Q: The target is an HU family DNA-binding protein, possibly just one domain of it, and the binder is a nanobody, numbered sequentially along its chain.

Target: MSEAADPGDELADQVSRTTGLTPEDARRVVADVLAYFTETTEEYVRRRHRELQTYGVRNDEIFARLGTELRHRPVRSPALSARQLRRIVYG

Starting nanobody: EVQLVESGGGLVQPGGSLRLSCAASGRTFGIDRNGWFRQAPGKGRELVASIDVSTGITYYPDSVEGRFTISRDNAKRMVYLQMNSLRAEDTAVYYCAANIKRLRGRATHYWGQGTQVTVSS

Computed backbone of the complex, before any changes:
């Protein structure tokens, strides 16, 4: 199994242990979640527009659908833990 | 990962019909849209049909509208392309495709290996 130095390796190990996912699958889940939250609204809109256009969806339908998708995204900033706040202040 | 495997291609006369099948396996959660694309010799890959997984709404370019029909069987994890009134210009390798909308940072489009369709007398 790969022992890649991924920022989420500890979290992935915990996910693997608590869910029964393989370490590889757990790393994929963690990476996907992290990437999801780092994508700005603009980046999401541009990516989804490209994806839907590739499959032939017309622009007016794309924008209506994106409006719906944006309302249902977990769009909030991640809640910051006390540990994360401490790290911001003291390093 | 998603694996897509096409079947049903072959040789057919003009005016004939074929039905292509695409079996999806692996981690198929999050597929939001399926499509069929084709590539004729010396040309780029072009869309010929797509279907929204949740709504069933379909799209076809003018070149195949009225002749081709995309469909899904969710229980069997199958996607189909019914091709009627085939013409010589429909000759191409046909590819099944899937798009996953929520997996940024990973592959968001998956492709099958392709199946040859040849329309010839």
């Amino acid at each position: 199994m790969s022992e890649a130095a991924d920022p989420g390796d500890e979290l992935a190990d915990q996910v693997s242990r608590t869910t029964g996912l393989t370490p590889e699958d757990a790393r994929r889940v963690v990476a996907d979640v992290l990437a999801y939250f780092t994508e700005t609204t603009e980046e999401y809109v541009r990516r989804r527009h490209r994806e839907l256009q590739t499959y032939g969806v017309r622009n007016d339908e794309i924008f209506a659908r994106l409006g719906t998708e944006l309302r249902h995204r977990p769009v909030r900033s991640p809640a910051l833990s006390a540990r994360q706040l401490r790290r911001i202040v003291y390093g | 990962e998603v694996q897509l495997v096409e079947s049903g291609g072959g040789l057919v006369q003009p005016g004939g019909s074929l039905r292509l099948s695409c079996a999806a396996s692996g981690r198929t959660f999050g597929i939001d849209r399926n499509g069929w694309f084709r590539q004729a010799p010396g040309k780029g890959r072009e869309l010929v049909a797509s279907i929204d997984v949740s709504t069933g709404i379909t799209y076809y370019p003018d070149s195949v509208e009225g002749r081709f029909t995309i469909s899904r069987d969710n229980a069997k994890r199958m996607v189909y392309l019914q091709m009627n009134s085939l013409r010589a210009e429909d000759t191409a390798v046909y590819y099944c495709a899937a798009n996953i909308k929520r997996l940024r940072g990973r592959a968001t489009h998956y492709w099958g290996q392709g199946t040859q369709v040849t329309v010839s007398s």

What is the site like?

A: It is mostly helical, with some loop residues, and mixes charged and nonpolar side chains. All structures and binding changes here are computed, and none is confirmed by measurement. Each design is compared with the working design, the best so far. Initially that is the starting nanobody, which has no reliable pose and so no contacts to describe.

Q: What happens with lysine in place of the binder's Arg27 in CDR1, plus threonine for Ser50 and asparagine for Asp52 in CDR2?

A: Predicted binding is weaker. The pose stays uncertain, so no contact explains the loss.

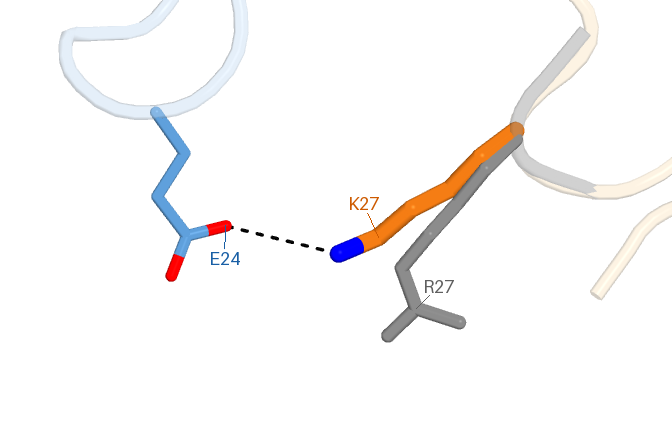
Lysine for binder Arg27 near target Glu24, overlaid, with the old side chain gray, the new one orange and target residues blue. These views use one predicted model apiece and draw its polar contacts as dashes; the text counts only contacts that most of the models share.

Q: And glycine in place of the binder's Tyr59 in CDR2, with valine for Ala97 in CDR3?

A: Computed binding goes down, again without a dependable pose.

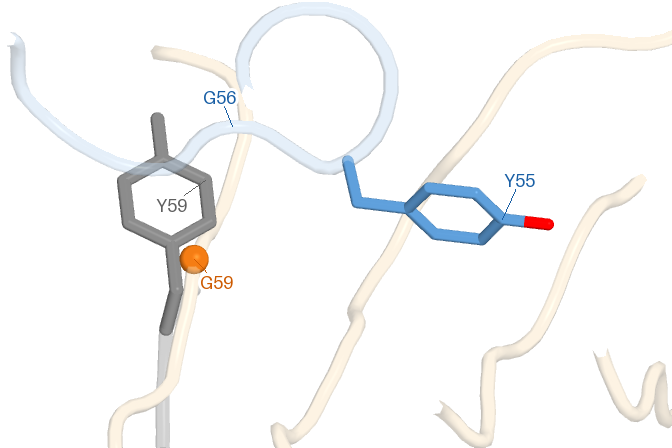
Glycine for binder Tyr59, with target Tyr55 and Gly56.

Q: What about serine in place of Arg33 and leucine in place of Gly35, both in the binder's CDR1?

A: The pair is computed to be unfavorable, and the nanobody's placement remains unclear.

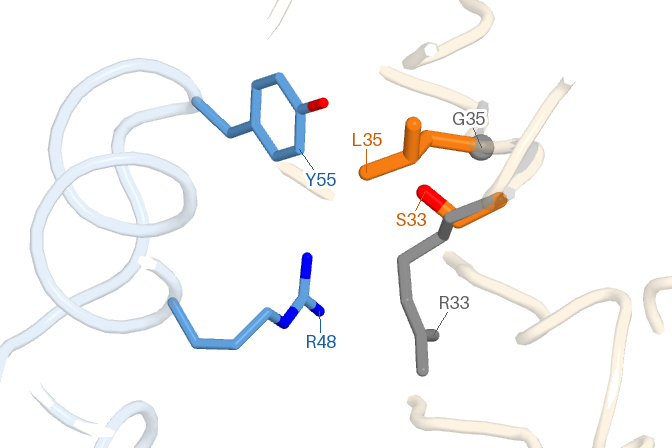
Serine for binder Arg33 and leucine for Gly35, overlaid, with target Arg48 and Tyr55.

Q: Suppose the binder has tyrosine in place of Asp32 in CDR1 and glycine in place of Ser50?

A: That design is inferior by the score, with no trustworthy interface to show why.

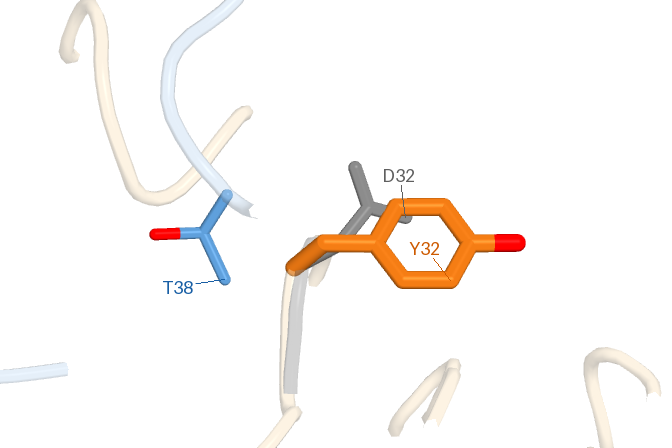
Tyrosine for binder Asp32, overlaid, with target Thr38.

Q: How does tyrosine in place of the binder's Ala97 fare alone?

A: The modelled interaction gets weaker. The loss belongs to this replacement, though its structural cause is unknown.

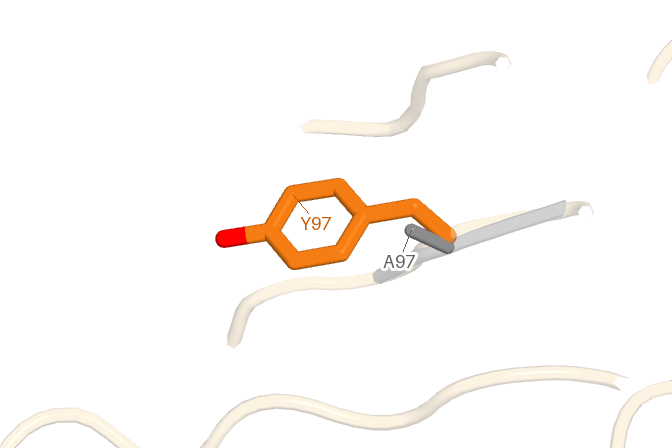
Tyrosine for binder Ala97, overlaid, with no target residue near enough to draw.

Q: And arginine in place of the binder's Ser50, methionine for Tyr59, and tyrosine for Arg104 in CDR3?

A: Computed binding goes down. With the pose unresolved, the three effects cannot be separated.

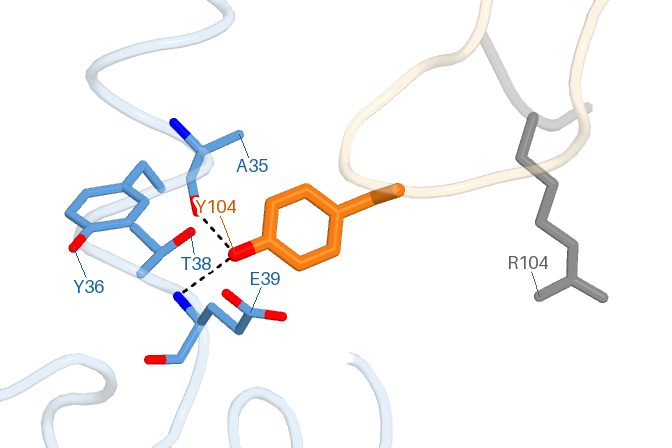
Tyrosine for binder Arg104, overlaid, with target Ala35, Tyr36, Thr38 and Glu39.

Q: What of phenylalanine in place of the binder's Ser50, with leucine for His109 in CDR3?

A: Predicted binding is weaker, and no clear pose emerges. All four replacements of Ser50 have come with other changes, so none isolates its role.

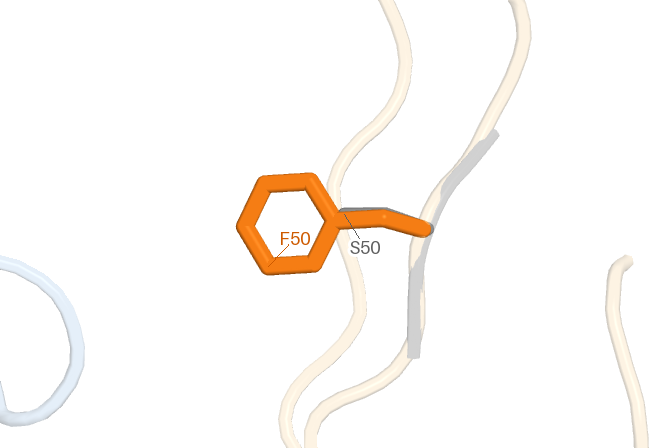
Phenylalanine for binder Ser50, overlaid, with no target residue near enough to draw.

Q: What does tyrosine in place of the binder's Asp32 do by itself?

A: It is computed to be unfavorable. Losing the charge or adding bulk could be responsible, but the pose is too uncertain to tell.

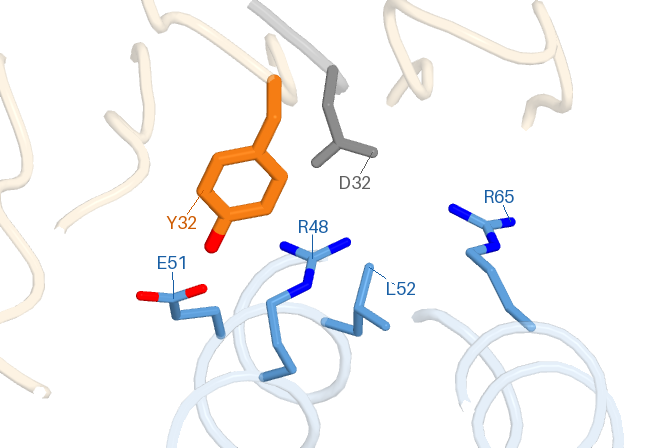
Tyrosine for binder Asp32, with target Arg48, Glu51, Leu52 and Arg65.

Q: And valine in place of the binder's Asp32, with lysine for Arg104?

A: The modelled interaction gets weaker, still without interpretable contacts. The starting nanobody remains the working design.

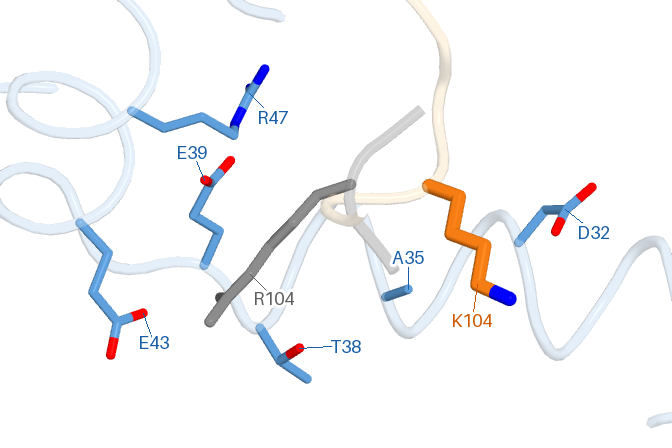
Lysine for binder Arg104, with target Asp32, Thr38, Glu39, Glu43 and Arg47.

Q: What about glutamate in place of the binder's Asp32, with asparagine for Gly105 in CDR3?

A: Predicted binding is stronger, and this becomes the working design. A credible pose appears, with binder Glu32 forming salt bridges to target Arg48 and Arg65, though it lies near the like-charged Glu69. Binder Asn105 hydrogen-bonds to target Asp32 and rests against Ala35. Glutamate keeps aspartate's charge and reaches farther, which may suit the two arginines, but either replacement could be driving the gain.

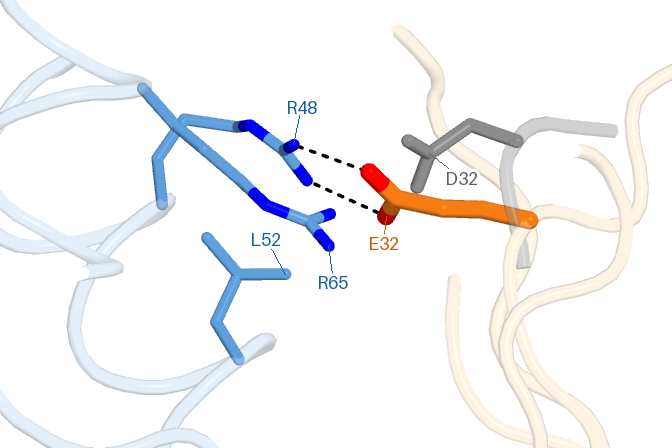
Glutamate for binder Asp32, with target Arg48, Leu52 and Arg65.

Q: Next comes tryptophan in place of that salt-bridging Glu32, and tyrosine for the binder's Gly35, which only grazes target Tyr55. What follows?

A: Computed binding goes down sharply, and the pose is no longer reliable. Tryptophan cannot form the salt bridges, and a ring at position 35 may crowd target Tyr55.

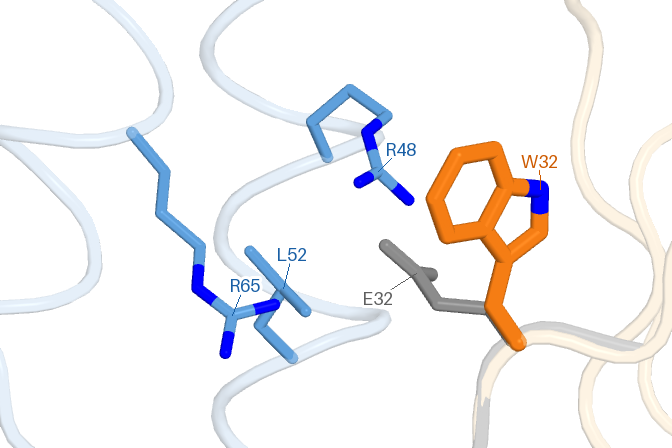
Tryptophan for binder Glu32, overlaid, with target Arg48, Leu52 and Arg65.

Q: In the binder's CDR3, Ala98 makes a backbone hydrogen bond with target Tyr55, and Arg102 makes one with Arg47. What about valine in place of Ala98 and aspartate in place of Arg102?

A: The design is inferior by the score and has no dependable pose. Backbone bonds need no particular side chain, so an altered loop shape or the charge reversal may be the cause.

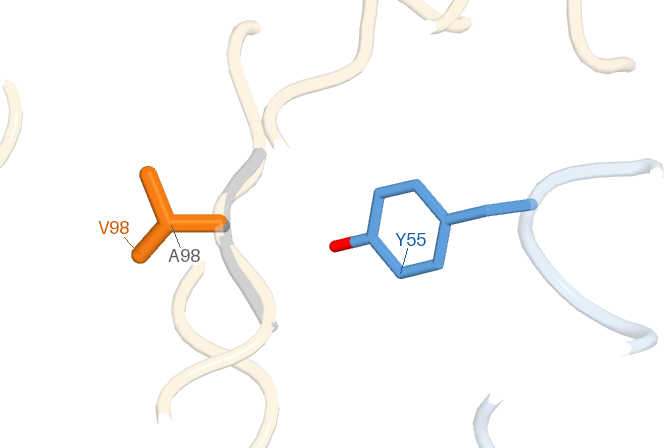
Valine for binder Ala98, overlaid, with target Tyr55.

Q: The binder's Asn99 in CDR3 lies against target Tyr55 and shares a backbone hydrogen bond with it. What if valine takes its place, with tyrosine for the neighboring contact, Gly35?

A: Predicted binding is much weaker, and the placement turns uncertain. Both steep losses include tyrosine at binder position 35, suggesting little room there, although neither isolates it.

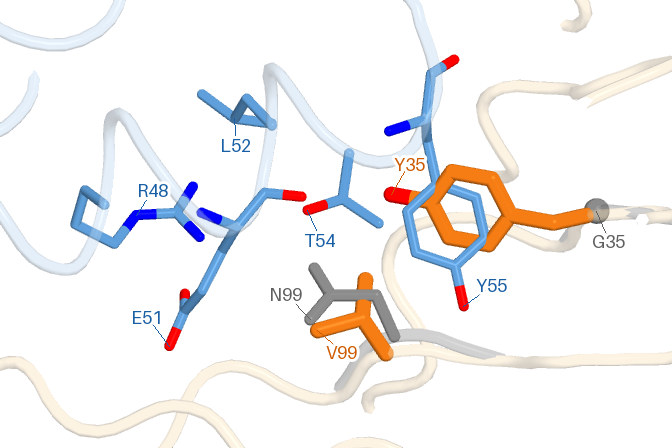
Valine for binder Asn99 and tyrosine for Gly35, overlaid, with target Arg48, Glu51, Leu52, Thr54 and Tyr55.

Q: Binder Asp52 forms a salt bridge with target Arg65, and binder Ala97 touches Tyr55. Binder Arg104 hydrogen-bonds to target Thr38 and lies against Glu39 and Arg47. What about serine in place of both Asp52 and Arg104, with phenylalanine for Ala97?

A: The combination is computed to be unfavorable, with no convincing pose. It removes a salt bridge and adds bulk beside target Tyr55, and either might matter. The working design stands.

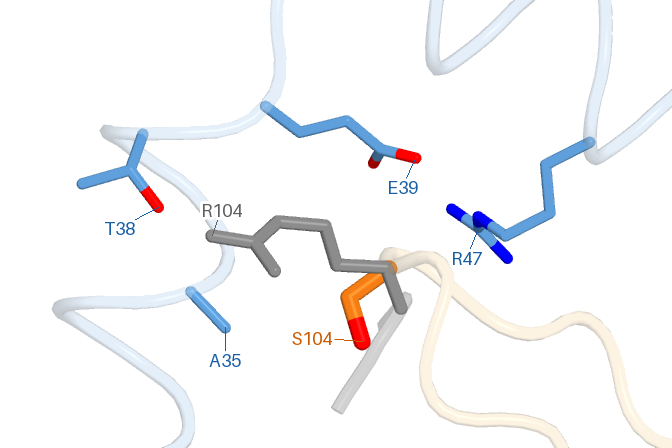
Serine for binder Arg104, overlaid, with target Ala35, Thr38, Glu39 and Arg47.

Q: And phenylalanine in place of that same Arg104, with threonine for the binder's Ala107, a CDR3 residue without a steady contact?

A: The modelled interaction gets stronger, and both are carried forward. Binder Phe104 sits against target Val33, Tyr36 and Pro74, a different, largely nonpolar patch that plausibly suits a ring. Binder Thr107 touches and hydrogen-bonds to target Glu51.

The loop seems to rearrange. Binder Arg102 gains a salt bridge with target Asp32 and contact with Arg28, while binder Ala98 loses its bond to Tyr55 and Lys101 its salt bridge with Glu69. Neither replacement can take sole credit.

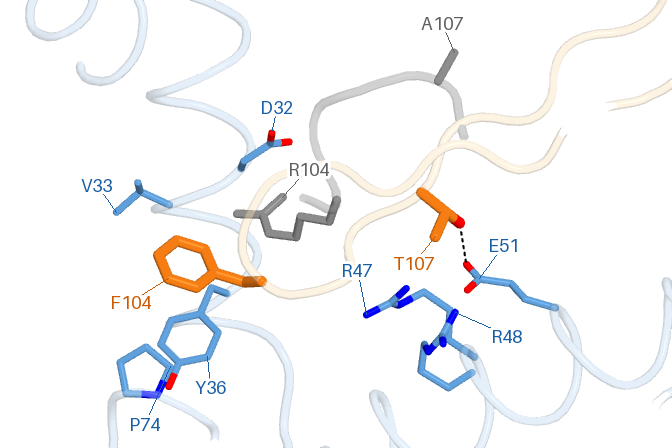
Phenylalanine for binder Arg104 and threonine for Ala107, overlaid, with target Val33, Tyr36, Glu51 and Pro74.

Q: Binder Asn99 still has its contact and backbone bond with target Tyr55. What does leucine in its place do?

A: Computed binding goes up, making this the working design. Binder Leu99 gives up the hydrogen bond but fits against target Glu51 and Tyr55. Elsewhere, binder Thr107 gains a hydrogen bond to target Arg47, and Arg102 leaves Arg28. Two like-charge approaches also vanish: binder Glu32 with target Glu69, and binder Arg106 with target Arg47.

Nonpolar packing against the tyrosine ring probably helps. The earlier valine is shorter and came with tyrosine at position 35, so it does not contradict this.

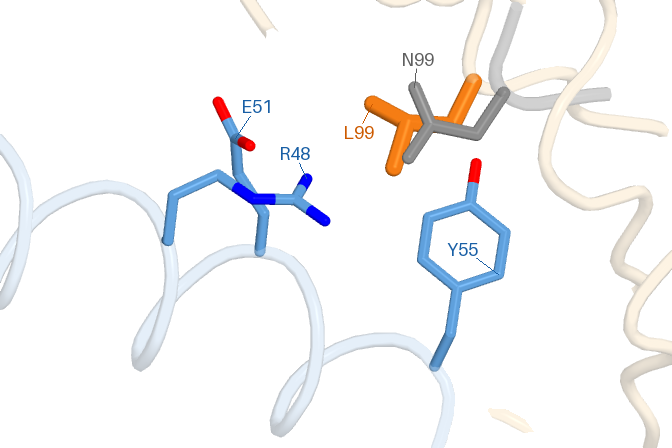
Leucine for binder Asn99, with target Arg48, Glu51 and Tyr55.

Q: Binder Arg33 touches target Leu52 and Tyr55, close to the like-charged Arg65. Binder Ile57 in CDR2 has no lasting contact, and Arg106 in CDR3 lies on target Asp32 and Ala35, with a salt bridge to the former. What about tyrosine in place of Arg33, lysine for Ile57 and leucine for Arg106?

A: This design is superior by the score and becomes the working design. Binder Tyr33 keeps the packing, extends it to target Val57 and hydrogen-bonds to Arg65, turning a likely repulsion into an attraction. Binder Lys57 forms a salt bridge with target Glu61, and Leu106 keeps the packing without the salt bridge.

Binder Thr107 loses its bond to target Arg47, and Glu32 is again near Glu69. The new contacts at 33 and 57 plausibly outweigh these costs, though neither is isolated.

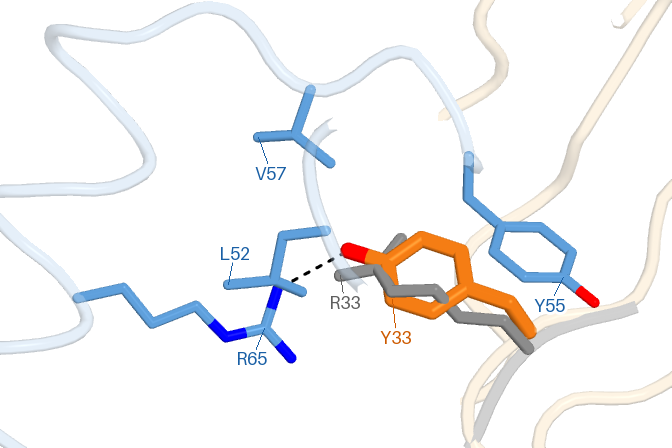
Tyrosine for binder Arg33, with target Leu52, Tyr55, Val57 and Arg65.

Q: What about alanine in place of the binder's Val53, a CDR2 residue with no steady contact, and glutamine for Leu106, which rests on target Asp32 and Ala35?

A: Predicted binding is about the same, so the working design stays. Binder Ala53 makes no steady contact either, while Gln106 keeps the packing and adds a hydrogen bond to target Glu39. That bond may merely offset what glutamine gives up with water.

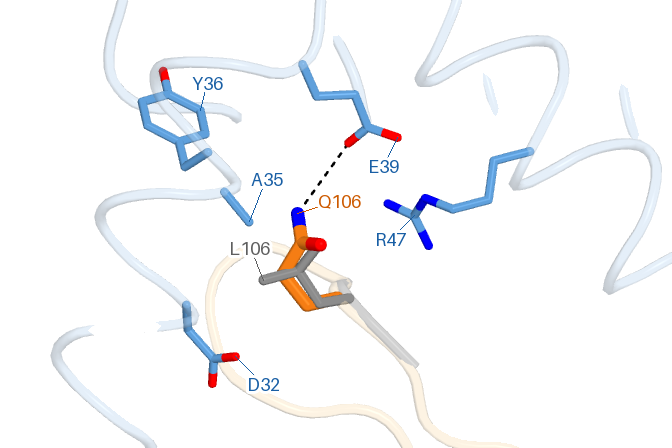
Glutamine for binder Leu106, with target Asp32, Ala35, Tyr36, Glu39 and Arg47.

Q: Binder Asp52 pairs with target Arg65, and binder Arg102 lies against target Asp32 in a salt bridge. What about glutamate in place of Asp52 and glycine in place of Arg102?

A: The modelled interaction gets weaker. Binder Glu52 keeps its salt bridge but approaches the like-charged target Glu61, and Gly102 hardly reaches Asp32. Binder Lys101 also nears target Arg48. The lost salt bridge and added repulsions probably outweigh the new contacts of binder Leu106 with target Tyr36 and Thr107 with Arg47.

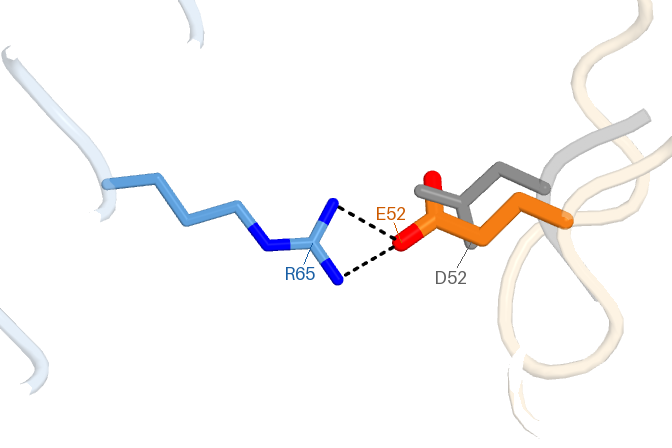
Glutamate for binder Asp52, with target Arg65.

Q: Which design is best overall?

A: The one carrying Glu32, Tyr33, Lys57, Leu99, Phe104, Asn105, Leu106 and Thr107. Its predicted binding is far stronger than the starting nanobody's, and its interface is modelled with moderate confidence.

Final nanobody: EVQLVESGGGLVQPGGSLRLSCAASGRTFGIEYNGWFRQAPGKGRELVASIDVSTGKTYYPDSVEGRFTISRDNAKRMVYLQMNSLRAEDTAVYYCAALIKRLFNLTTHYWGQGTQVTVSS

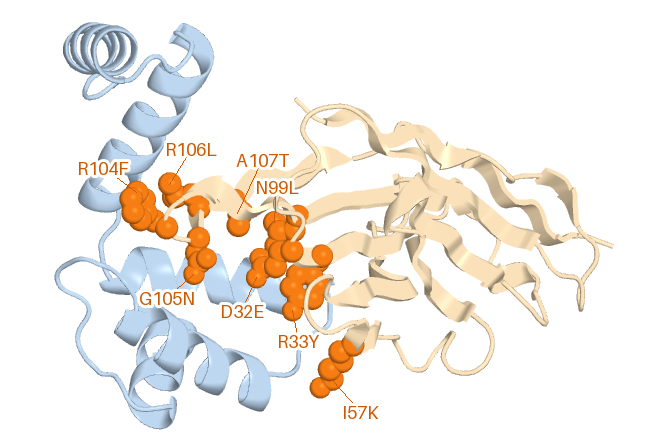
The final complex, with the target pale blue, the binder pale orange and side chains that differ from the start as orange spheres.

Q: What does this target want from a binder?

A: The predictions favor close packing around target Tyr55, supplied by binder Tyr33, Leu99, Ser50 and His109, with framework Phe37 and Leu47. They also favor a second packing patch, with binder Phe104 on target Val33, Tyr36 and Pro74. Nearby, position 106 appears to accept leucine or glutamine.

Around these patches, they favor complementary charges: binder Glu32 facing target Arg48 and Arg65, Asp52 facing Arg65, Lys57 facing Glu61, Arg102 facing Asp32, and Arg27 facing Asp25. Polar side chains add hydrogen bonds, from binder Asn105 to target Tyr44, Thr107 to Glu51 and Tyr59 to Glu61.

The predictions disfavor large rings at binder positions 35 and 97, uncharged residues at 32, loss of arginine at 102, and a longer acid at 52. Most of this comes from combined replacements, so it is less certain than the single-replacement results, which favor leucine at 99 and disfavor tyrosine at 32 and 97.